User: An arginine on one of the target's helices sits beside a hydrophobic patch, offering a binder both a charge and a greasy stalk. The target is a putative endonuclease from Bacteroidota, and the binder is a 66-residue miniprotein.

Target sequence: MYFVYIIFSTSHHRYYIGQTQDFDDRIIRHNSGYEKSTFPYRPWVLKCLITKTSRSEAMLLEKKLKNLNKQRLEMFIEKYGGRDEA

Starting binder: SKKRPKIPISRNGDTPDYIYDADAEDEDDEDASPETRIINALLDAAARGDVAAARALRLMMLGDAQ

Predicted complex (target, then binder):
Amino acid sequence: MYFVYIIFSTSHHRYYIGQTQDFDDRIIRHNSGYEKSTFPYRPWVLKCLITKTSRSEAMLLEKKLKNLNKQRLEMFIEKYGGRDEA
Amino acid sequence: SKKRPKIPISRNGDTPDYIYDADAEDEDDEDASPETRIINALLDAAARGDVAAARALRLMMLGDAQ
């Protein structure tokens, strides 16, 4: 399983988009300072988690989300956000 | 030897990864690909309550029709 995620910095009001095979581990790493790019913006909370069965599909979705500007990303989160919810 | 960091440096436009400043004005997306422009239009229509647009967007982004 591959997870595409959007996380939000409550302290600095930043979004981050990433992909992982283990989100529970990855969010702990973001919040524990093991990820250089996201370290200054801790803590991070989950806004959207999407599951894909193939790596290529996860990579395509991640790229589509990364091409959105902030307004569009927020619109996507509003419609489809949360952990694996319909 | 010197190498570009693989982990993004937190700068708008210079970061290879994907930190969006929620308080900043949006960057111009005029250079958006045709696919991204379609996604943007579907997002706008879905925000207005267009159910067909919301369904099309879900299929396009999430891949699940169920």
């Amino acid at each position: 399983m591959y997870f595409v995620y959007i996380i939000f910095s409550t302290s600095h009001h930043r979004y981050y988009i990433g992909q992982t095979q283990d989100f529970d581990d990855r969010i702990i790493r973001h919040n524990s300072g093991y990820e250089k790019s996201t370290f200054p913006y801790r803590p991070w909370v989950l806004k959207c988690l999407i599951t894909k069965t193939s790596r290529s599909e996860a990579m395509l979705l991640e790229k589509k989300l990364k091409n959105l500007n902030k307004q569009r990303l927020e619109m996507f989160i509003e419609k489809y956000g949360g952990r694996d919810e319909a | 030897s010197k190498k570009r960091p693989k982990i993004p440096i937190s700068r708008n436009g210079d970061t290879p990864d994907y930190i969006y400043d929620a308080d900043a004005e949006d960057e111009d997306d005029e250079d958006a690909s045709p696919e991204t422009r379609i996604i943007n239009a579907l997002l706008d229509a879905a925000a207005r309550g267009d159910v067909a647009a919301a369904r099309a967007l879900r299929l396009m982004m999430l891949g699940d029709a169920q």

How should I read each trial?

Reply: All structures and binding effects here are computed, not measured. Each trial makes replacements in the template, the best binder so far, and is compared with it.

User: Would you expect E27A+N40Q to loosen the binder's hold?

Reply: Yes, it is predicted to loosen greatly. In the template, loop residue Glu27 grazes target Asn69, and Asn40 in the first helix rests against target Arg72. The variant has no reliable pose, and neither replacement can be blamed separately.

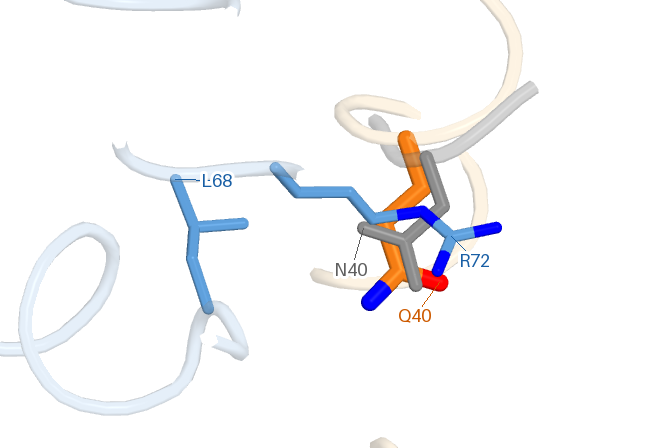
N40Q is shown with target Leu68 and Arg72, the old side chain gray, the new one orange and target residues blue. Here and below, any dashes link polar atoms that lie close in one sampled model; some don't hold up in repeat predictions, and the text doesn't count them.

User: Would A22Y+L43I be considered affinity-maturing?

Reply: No, it erodes predicted affinity. Binder Ala22, in the loop, pairs its backbone with target His13. Leu43, in the first helix, covers the target patch of Leu68, Arg72, Met75 and Phe76. Tyrosine might crowd the loop, or isoleucine fit the patch poorly, but the variant's placement is too uncertain to tell.

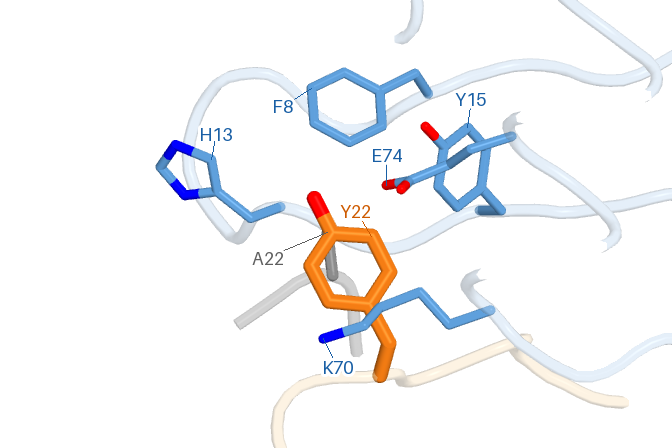
A22Y is shown with target Phe8, His13, Tyr15, Lys70 and Glu74.

User: Good or bad for binding: E27N?

Reply: Neither, by prediction, so the template stays. The light touch on target Asn69 disappears, and the binder shifts, shedding packing against target Lys64, Asn67 and Leu68. The contacts don't explain why this costs so little.

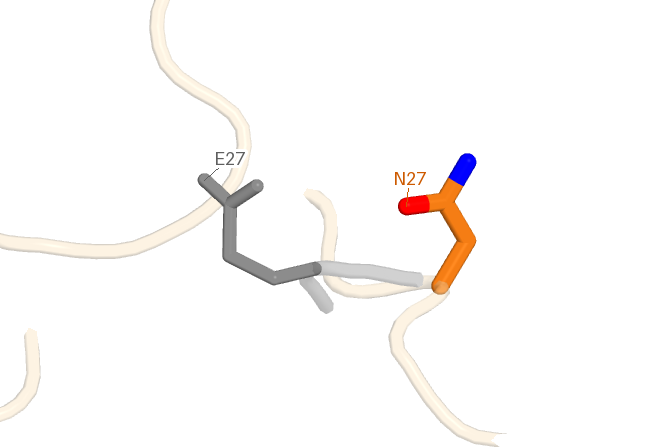
E27N is shown with no target residue near enough to draw.

User: Is D29F+L57M favourable for binding?

Reply: No, it is predicted to be unfavourable. Binder Asp29 hydrogen-bonds from the loop to target Asn69, which a phenylalanine side chain cannot do, while Leu57 in the second helix leans on target Tyr80. No dependable pose emerges, and either replacement could be responsible.

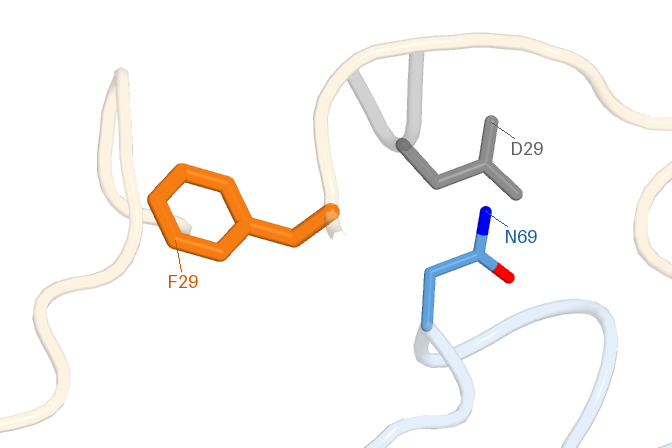
D29F is overlaid on the earlier pose beside target Asn69.

User: I'm thinking about Y18L+A46N. Worth it?

Reply: Probably not; binding is predicted to fall sharply. Tyr18, in the binder's second strand, lies against target Ile17 and Lys66, and the backbone of Ala46, in its first helix, bonds to target Lys79. Losing the broad ring may matter, but the variant cannot be placed with confidence.

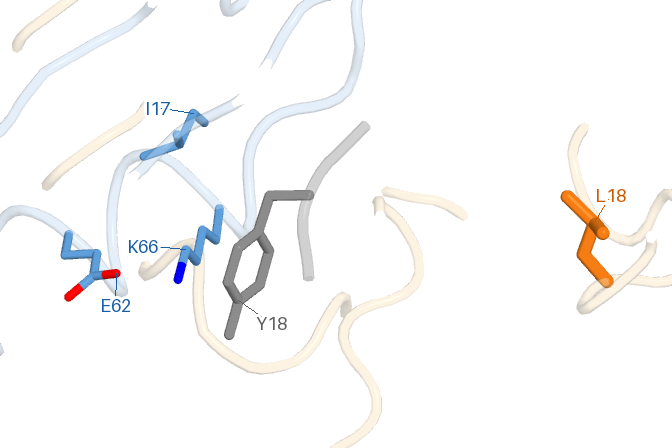
Y18L is overlaid on the earlier pose beside target Ile17, Glu62 and Lys66.

User: State how D28E+L43F alters the interaction.

Reply: The modelled interaction is greatly enhanced, and this becomes the template. Binder Asp28 has no steady partner, whereas the longer Glu28 reaches from the loop to form a salt bridge with target Arg72. Phe43 meets the same patch as leucine, probably covering it more fully. Elsewhere, binder Lys6 gains bonds to the target backbone and Ile9 meets target Tyr16, though some packing on target Lys64, Asn67 and Lys70 goes. This trial cannot divide the credit.

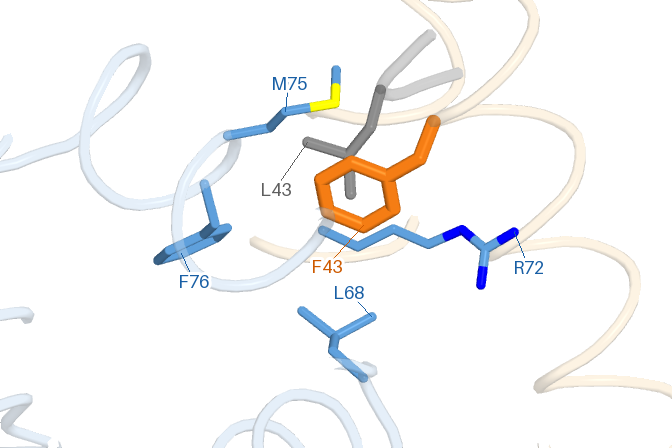
L43F is shown with target Leu68, Arg72, Met75 and Phe76.

User: Would you expect A24G+I38T to loosen the hold?

Reply: Yes, the predicted hold is far looser. The backbone bond from loop residue Ala24 to target Lys70 fades to a graze, while binder position 38, in the first helix, has no steady contact either way. The pose shifts, and binder Lys6 and Ile9 lose their new contacts. Either replacement might unsettle the binder's own shape.

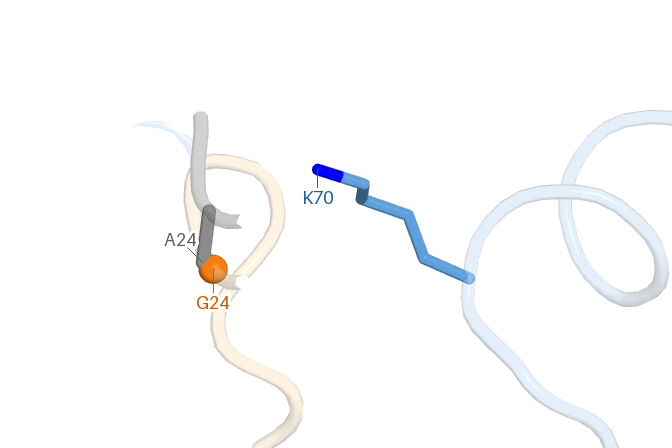
A24G is shown with target Lys70.

User: Would R11K count as affinity-maturing?

Reply: No, predicted affinity stays about flat, and the template stands. Neither side chain at this position in the binder's first strand steadily touches the target, and the charge is conserved. A salt bridge between binder Arg58 and target Glu85 disappears at little apparent cost.

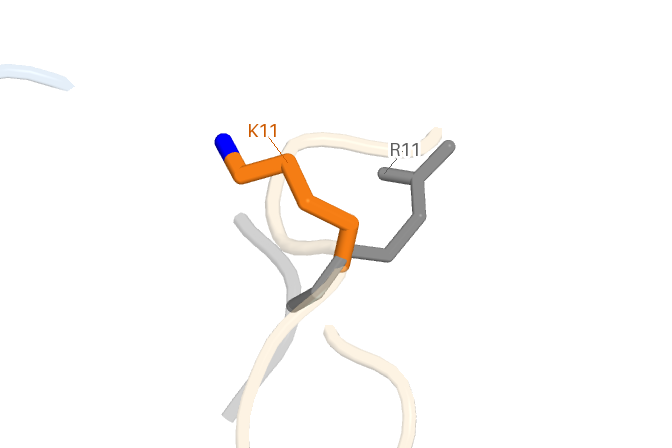
R11K is shown with no target residue near enough to draw.

User: Good or bad for binding: Y20I+D21N?

Reply: Bad, by prediction. In the binder's second strand, Ile20 keeps the backbone pairing with target Tyr15. It loses tyrosine's packing against target Tyr15, Ile17 and Leu73, and its bonds to the backbone of target Leu65, Lys66 and Leu68. Binder Asn21 trades a salt bridge with target Arg14 for a hydrogen bond. Both losses plausibly contribute.

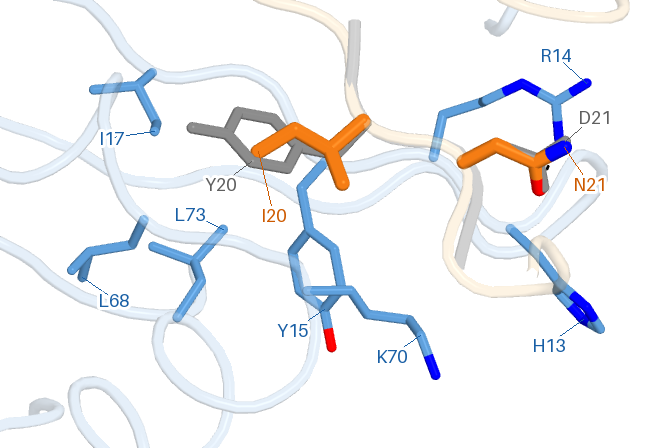
Y20I+D21N is shown with target His13, Arg14, Tyr15, Ile17, Leu68, Lys70 and Leu73.

User: Could you say whether N12K is favourable?

Reply: It is unfavourable for predicted binding. Neither asparagine nor lysine finds a steady partner from the first strand here. Binder Lys6 loses its bonds to the target backbone and Ile9 leaves target Tyr16, suggesting that the strand is disturbed.

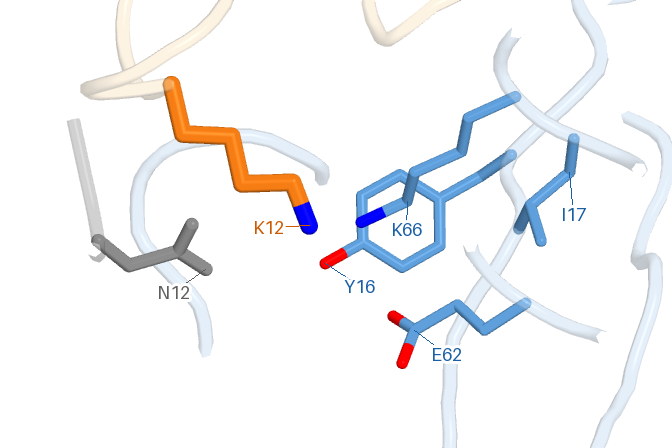
N12K is shown with target Tyr16, Ile17, Glu62 and Lys66.

User: Is N40P+F43Y worth it?

Reply: Probably not; a large fall in binding is predicted. Binder Asn40 and Phe43 both rest on target Arg72 in the template. Proline could disrupt their helix, and tyrosine would bring a hydroxyl to a largely greasy patch, but there is no trustworthy pose to check either idea.

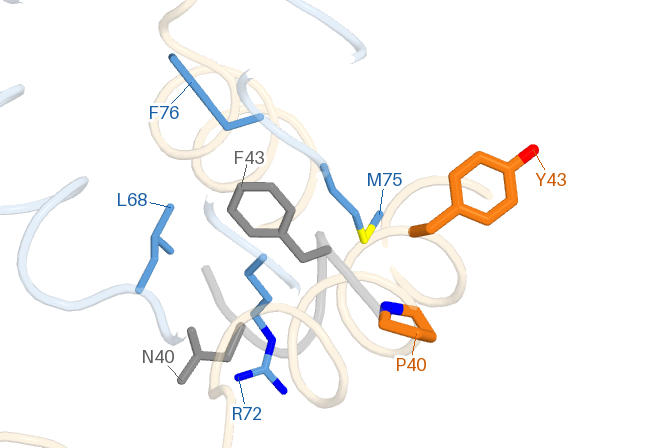
N40P+F43Y is overlaid on the earlier pose beside target Leu68, Arg72, Met75 and Phe76.

User: How does P5A alter the interaction?

Reply: The computed interaction is enhanced, and P5A joins the template. Pro5, in the loop before the binder's first strand, has no lasting contact, whereas Ala5 nestles against target Lys70. Removing proline's ring may free the backbone to approach the target.

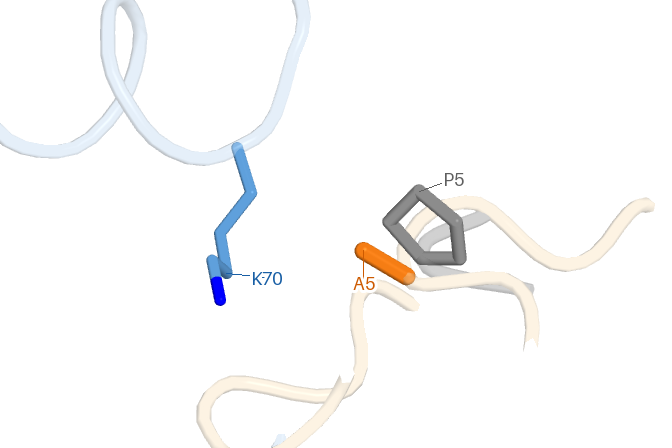
P5A is shown with target Lys70.

User: Would you expect I9Q+I39L to loosen the hold?

Reply: Yes, it loosens in the prediction. In the binder's first strand, Ile9 lies against target Tyr16, but polar Gln9 only brushes target Ser37. In the first helix, Leu39 still meets target Lys64, although binder Glu35 loses its salt bridge to that lysine. Lost hydrophobic packing is a plausible cause, though not isolated.

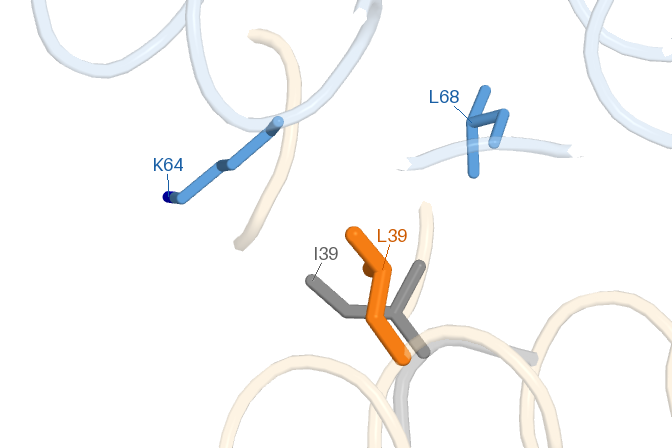
I39L is shown with target Lys64 and Leu68.

User: Would A24G alone be affinity-maturing?

Reply: No, it severely erodes predicted affinity. Gly24 keeps the backbone bond to target Lys70, but binder Asp23 loses its bond to target His13, and binder Thr15 leaves target Lys66. Both trials containing Gly24 fare far worse, which suggests that glycine makes this loop too flexible.

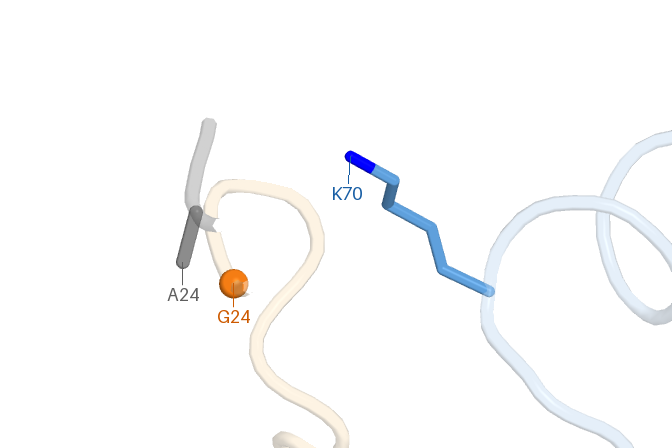
A24G is shown beside target Lys70.

User: Good or bad for binding: F43L?

Reply: Very bad, by prediction. Returning to leucine removes the ring from the target's hydrophobic patch and leaves no reliable pose, even with binder Glu28 present. This isolates Phe43 as important in this template, probably because its broad face covers more of the patch.

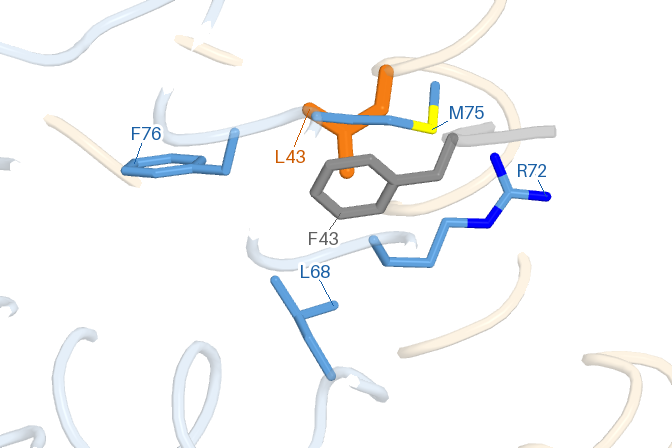
F43L is shown with target Leu68, Arg72, Met75 and Phe76.

User: Is I39V a favourable replacement?

Reply: It is about neutral for predicted binding, so the template keeps Ile39. The shorter valine gives up packing against target Lys64 and just skims target Leu68, while binder Glu35 loses its salt bridge. These contacts seem to contribute little.

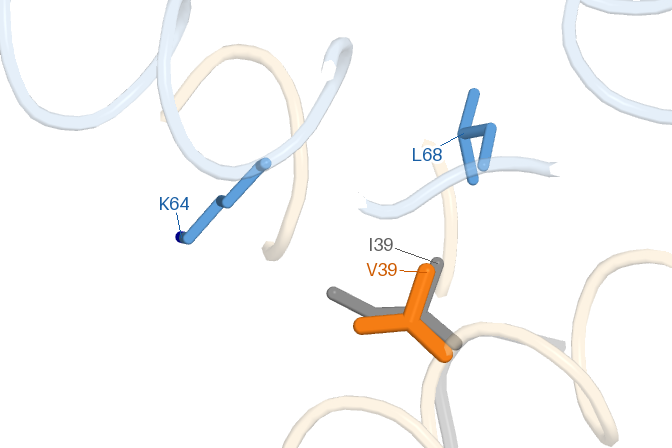
I39V is shown with target Lys64 and Leu68.

User: What about E35D+N40Q? Worth it?

Reply: Probably not; binding is expected to drop steeply. In the template's first helix, Glu35 pairs with target Lys64 and Asn40 lies against target Arg72. The variant's pose is unresolved. Both trials containing Gln40 fare far worse, casting suspicion on the longer amide, but neither tests it alone.

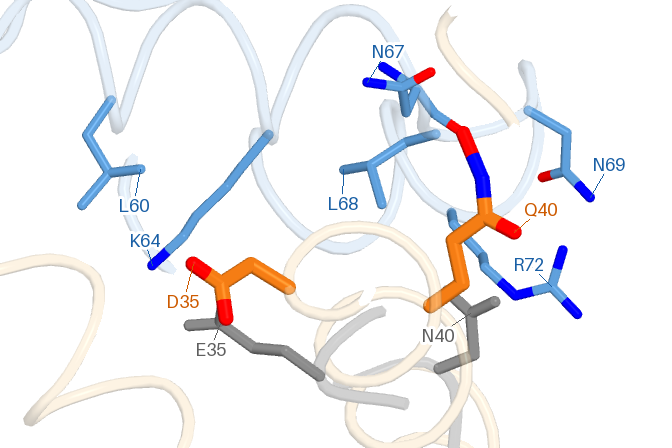
E35D+N40Q is shown with target Leu60, Lys64, Asn67, Leu68, Asn69 and Arg72.

User: State how E27K+D44E alters the interaction.

Reply: The modelled interaction is greatly diminished. In this template, Glu27 bonds through its backbone to target Asn69, whereas Lys27 only grazes target Asn67 and Asn69. Binder Glu44, in the first helix, keeps aspartate's salt bridge with target Arg72, but binder Tyr20 loses its bond to target Leu68. Reversing a charge near this positive surface may hurt, though the longer acid could too.

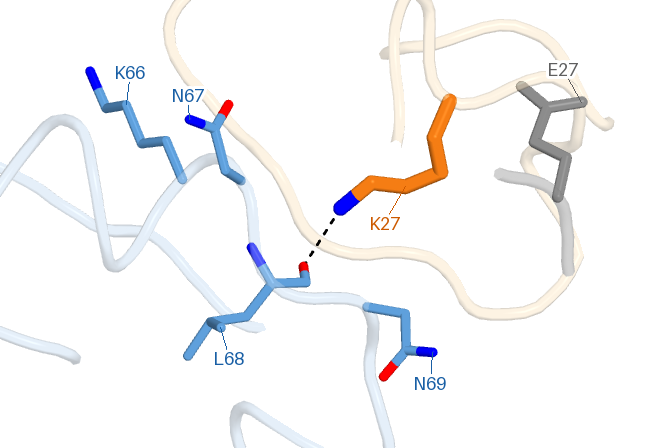
E27K is shown with target Lys66, Asn67, Leu68 and Asn69.

User: Would you expect S10G+N12K to loosen the hold?

Reply: No, it is predicted to tighten, and this becomes the template. In the first strand, Gly10 gives up serine's faint touch on target Ser37, while Lys12 forms a salt bridge with target Glu62 despite the like charge of target Lys66 nearby. Since N12K alone fares worse, glycine may let the strand bring lysine into reach. However, that earlier template also lacks Ala5, and S10G is never tested alone.

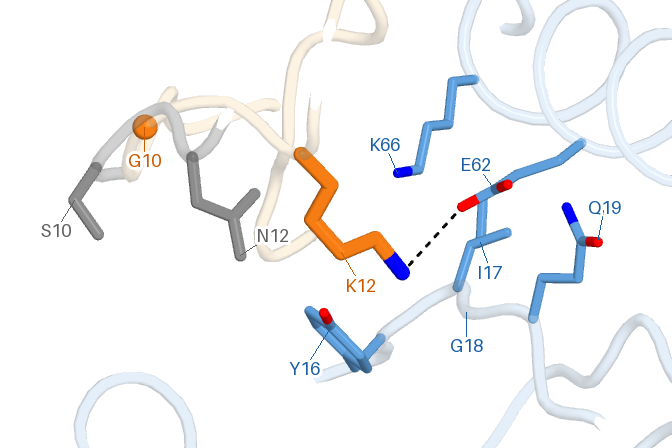
S10G+N12K is shown with target Tyr16, Ile17, Gly18, Gln19, Glu62 and Lys66.

User: Which design is best overall?

Reply: The one carrying P5A+S10G+N12K+D28E+L43F. It is predicted to bind far better than the starting binder, with a confidently modelled interface.

Final sequence: SKKRAKIPIGRKGDTPDYIYDADAEDEEDEDASPETRIINALFDAAARGDVAAARALRLMMLGDAQ

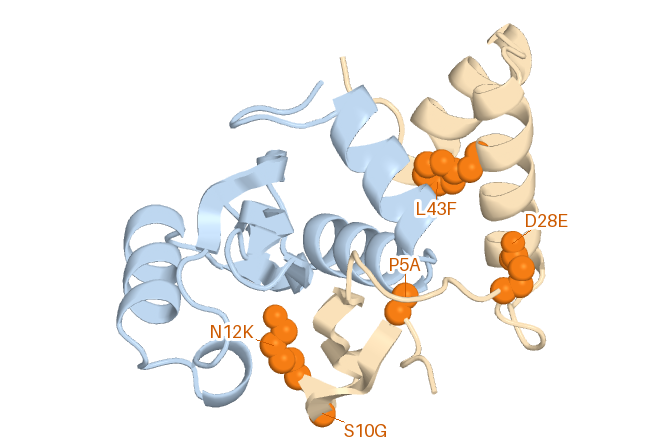
The whole complex is shown with the target pale blue, the binder pale orange and side chains that differ from the start as orange spheres.

User: What does this target want from a binder?

Reply: The predictions favour phenylalanine at binder position 43, against target Leu68, Arg72, Met75 and Phe76. Around it, the binder's acidic Glu28 and Asp44 pair with that arginine, and compact Asn40 rests against it.

They also favour a strand paired with target Tyr15, where binder Tyr20 supplies a ring and a hydroxyl and Asp21 a charge for target Arg14. The preferred binder keeps aromatic Tyr18, hydrophobic Ile9 and small alanines at 5, 22 and 24, and has Lys12 together with Gly10.

They argue against glycine at binder position 24 and leucine at 43. Less certainly, because these come only in pairs, they disfavour glutamine or proline at 40, isoleucine or tyrosine at 43, and lysine at 27.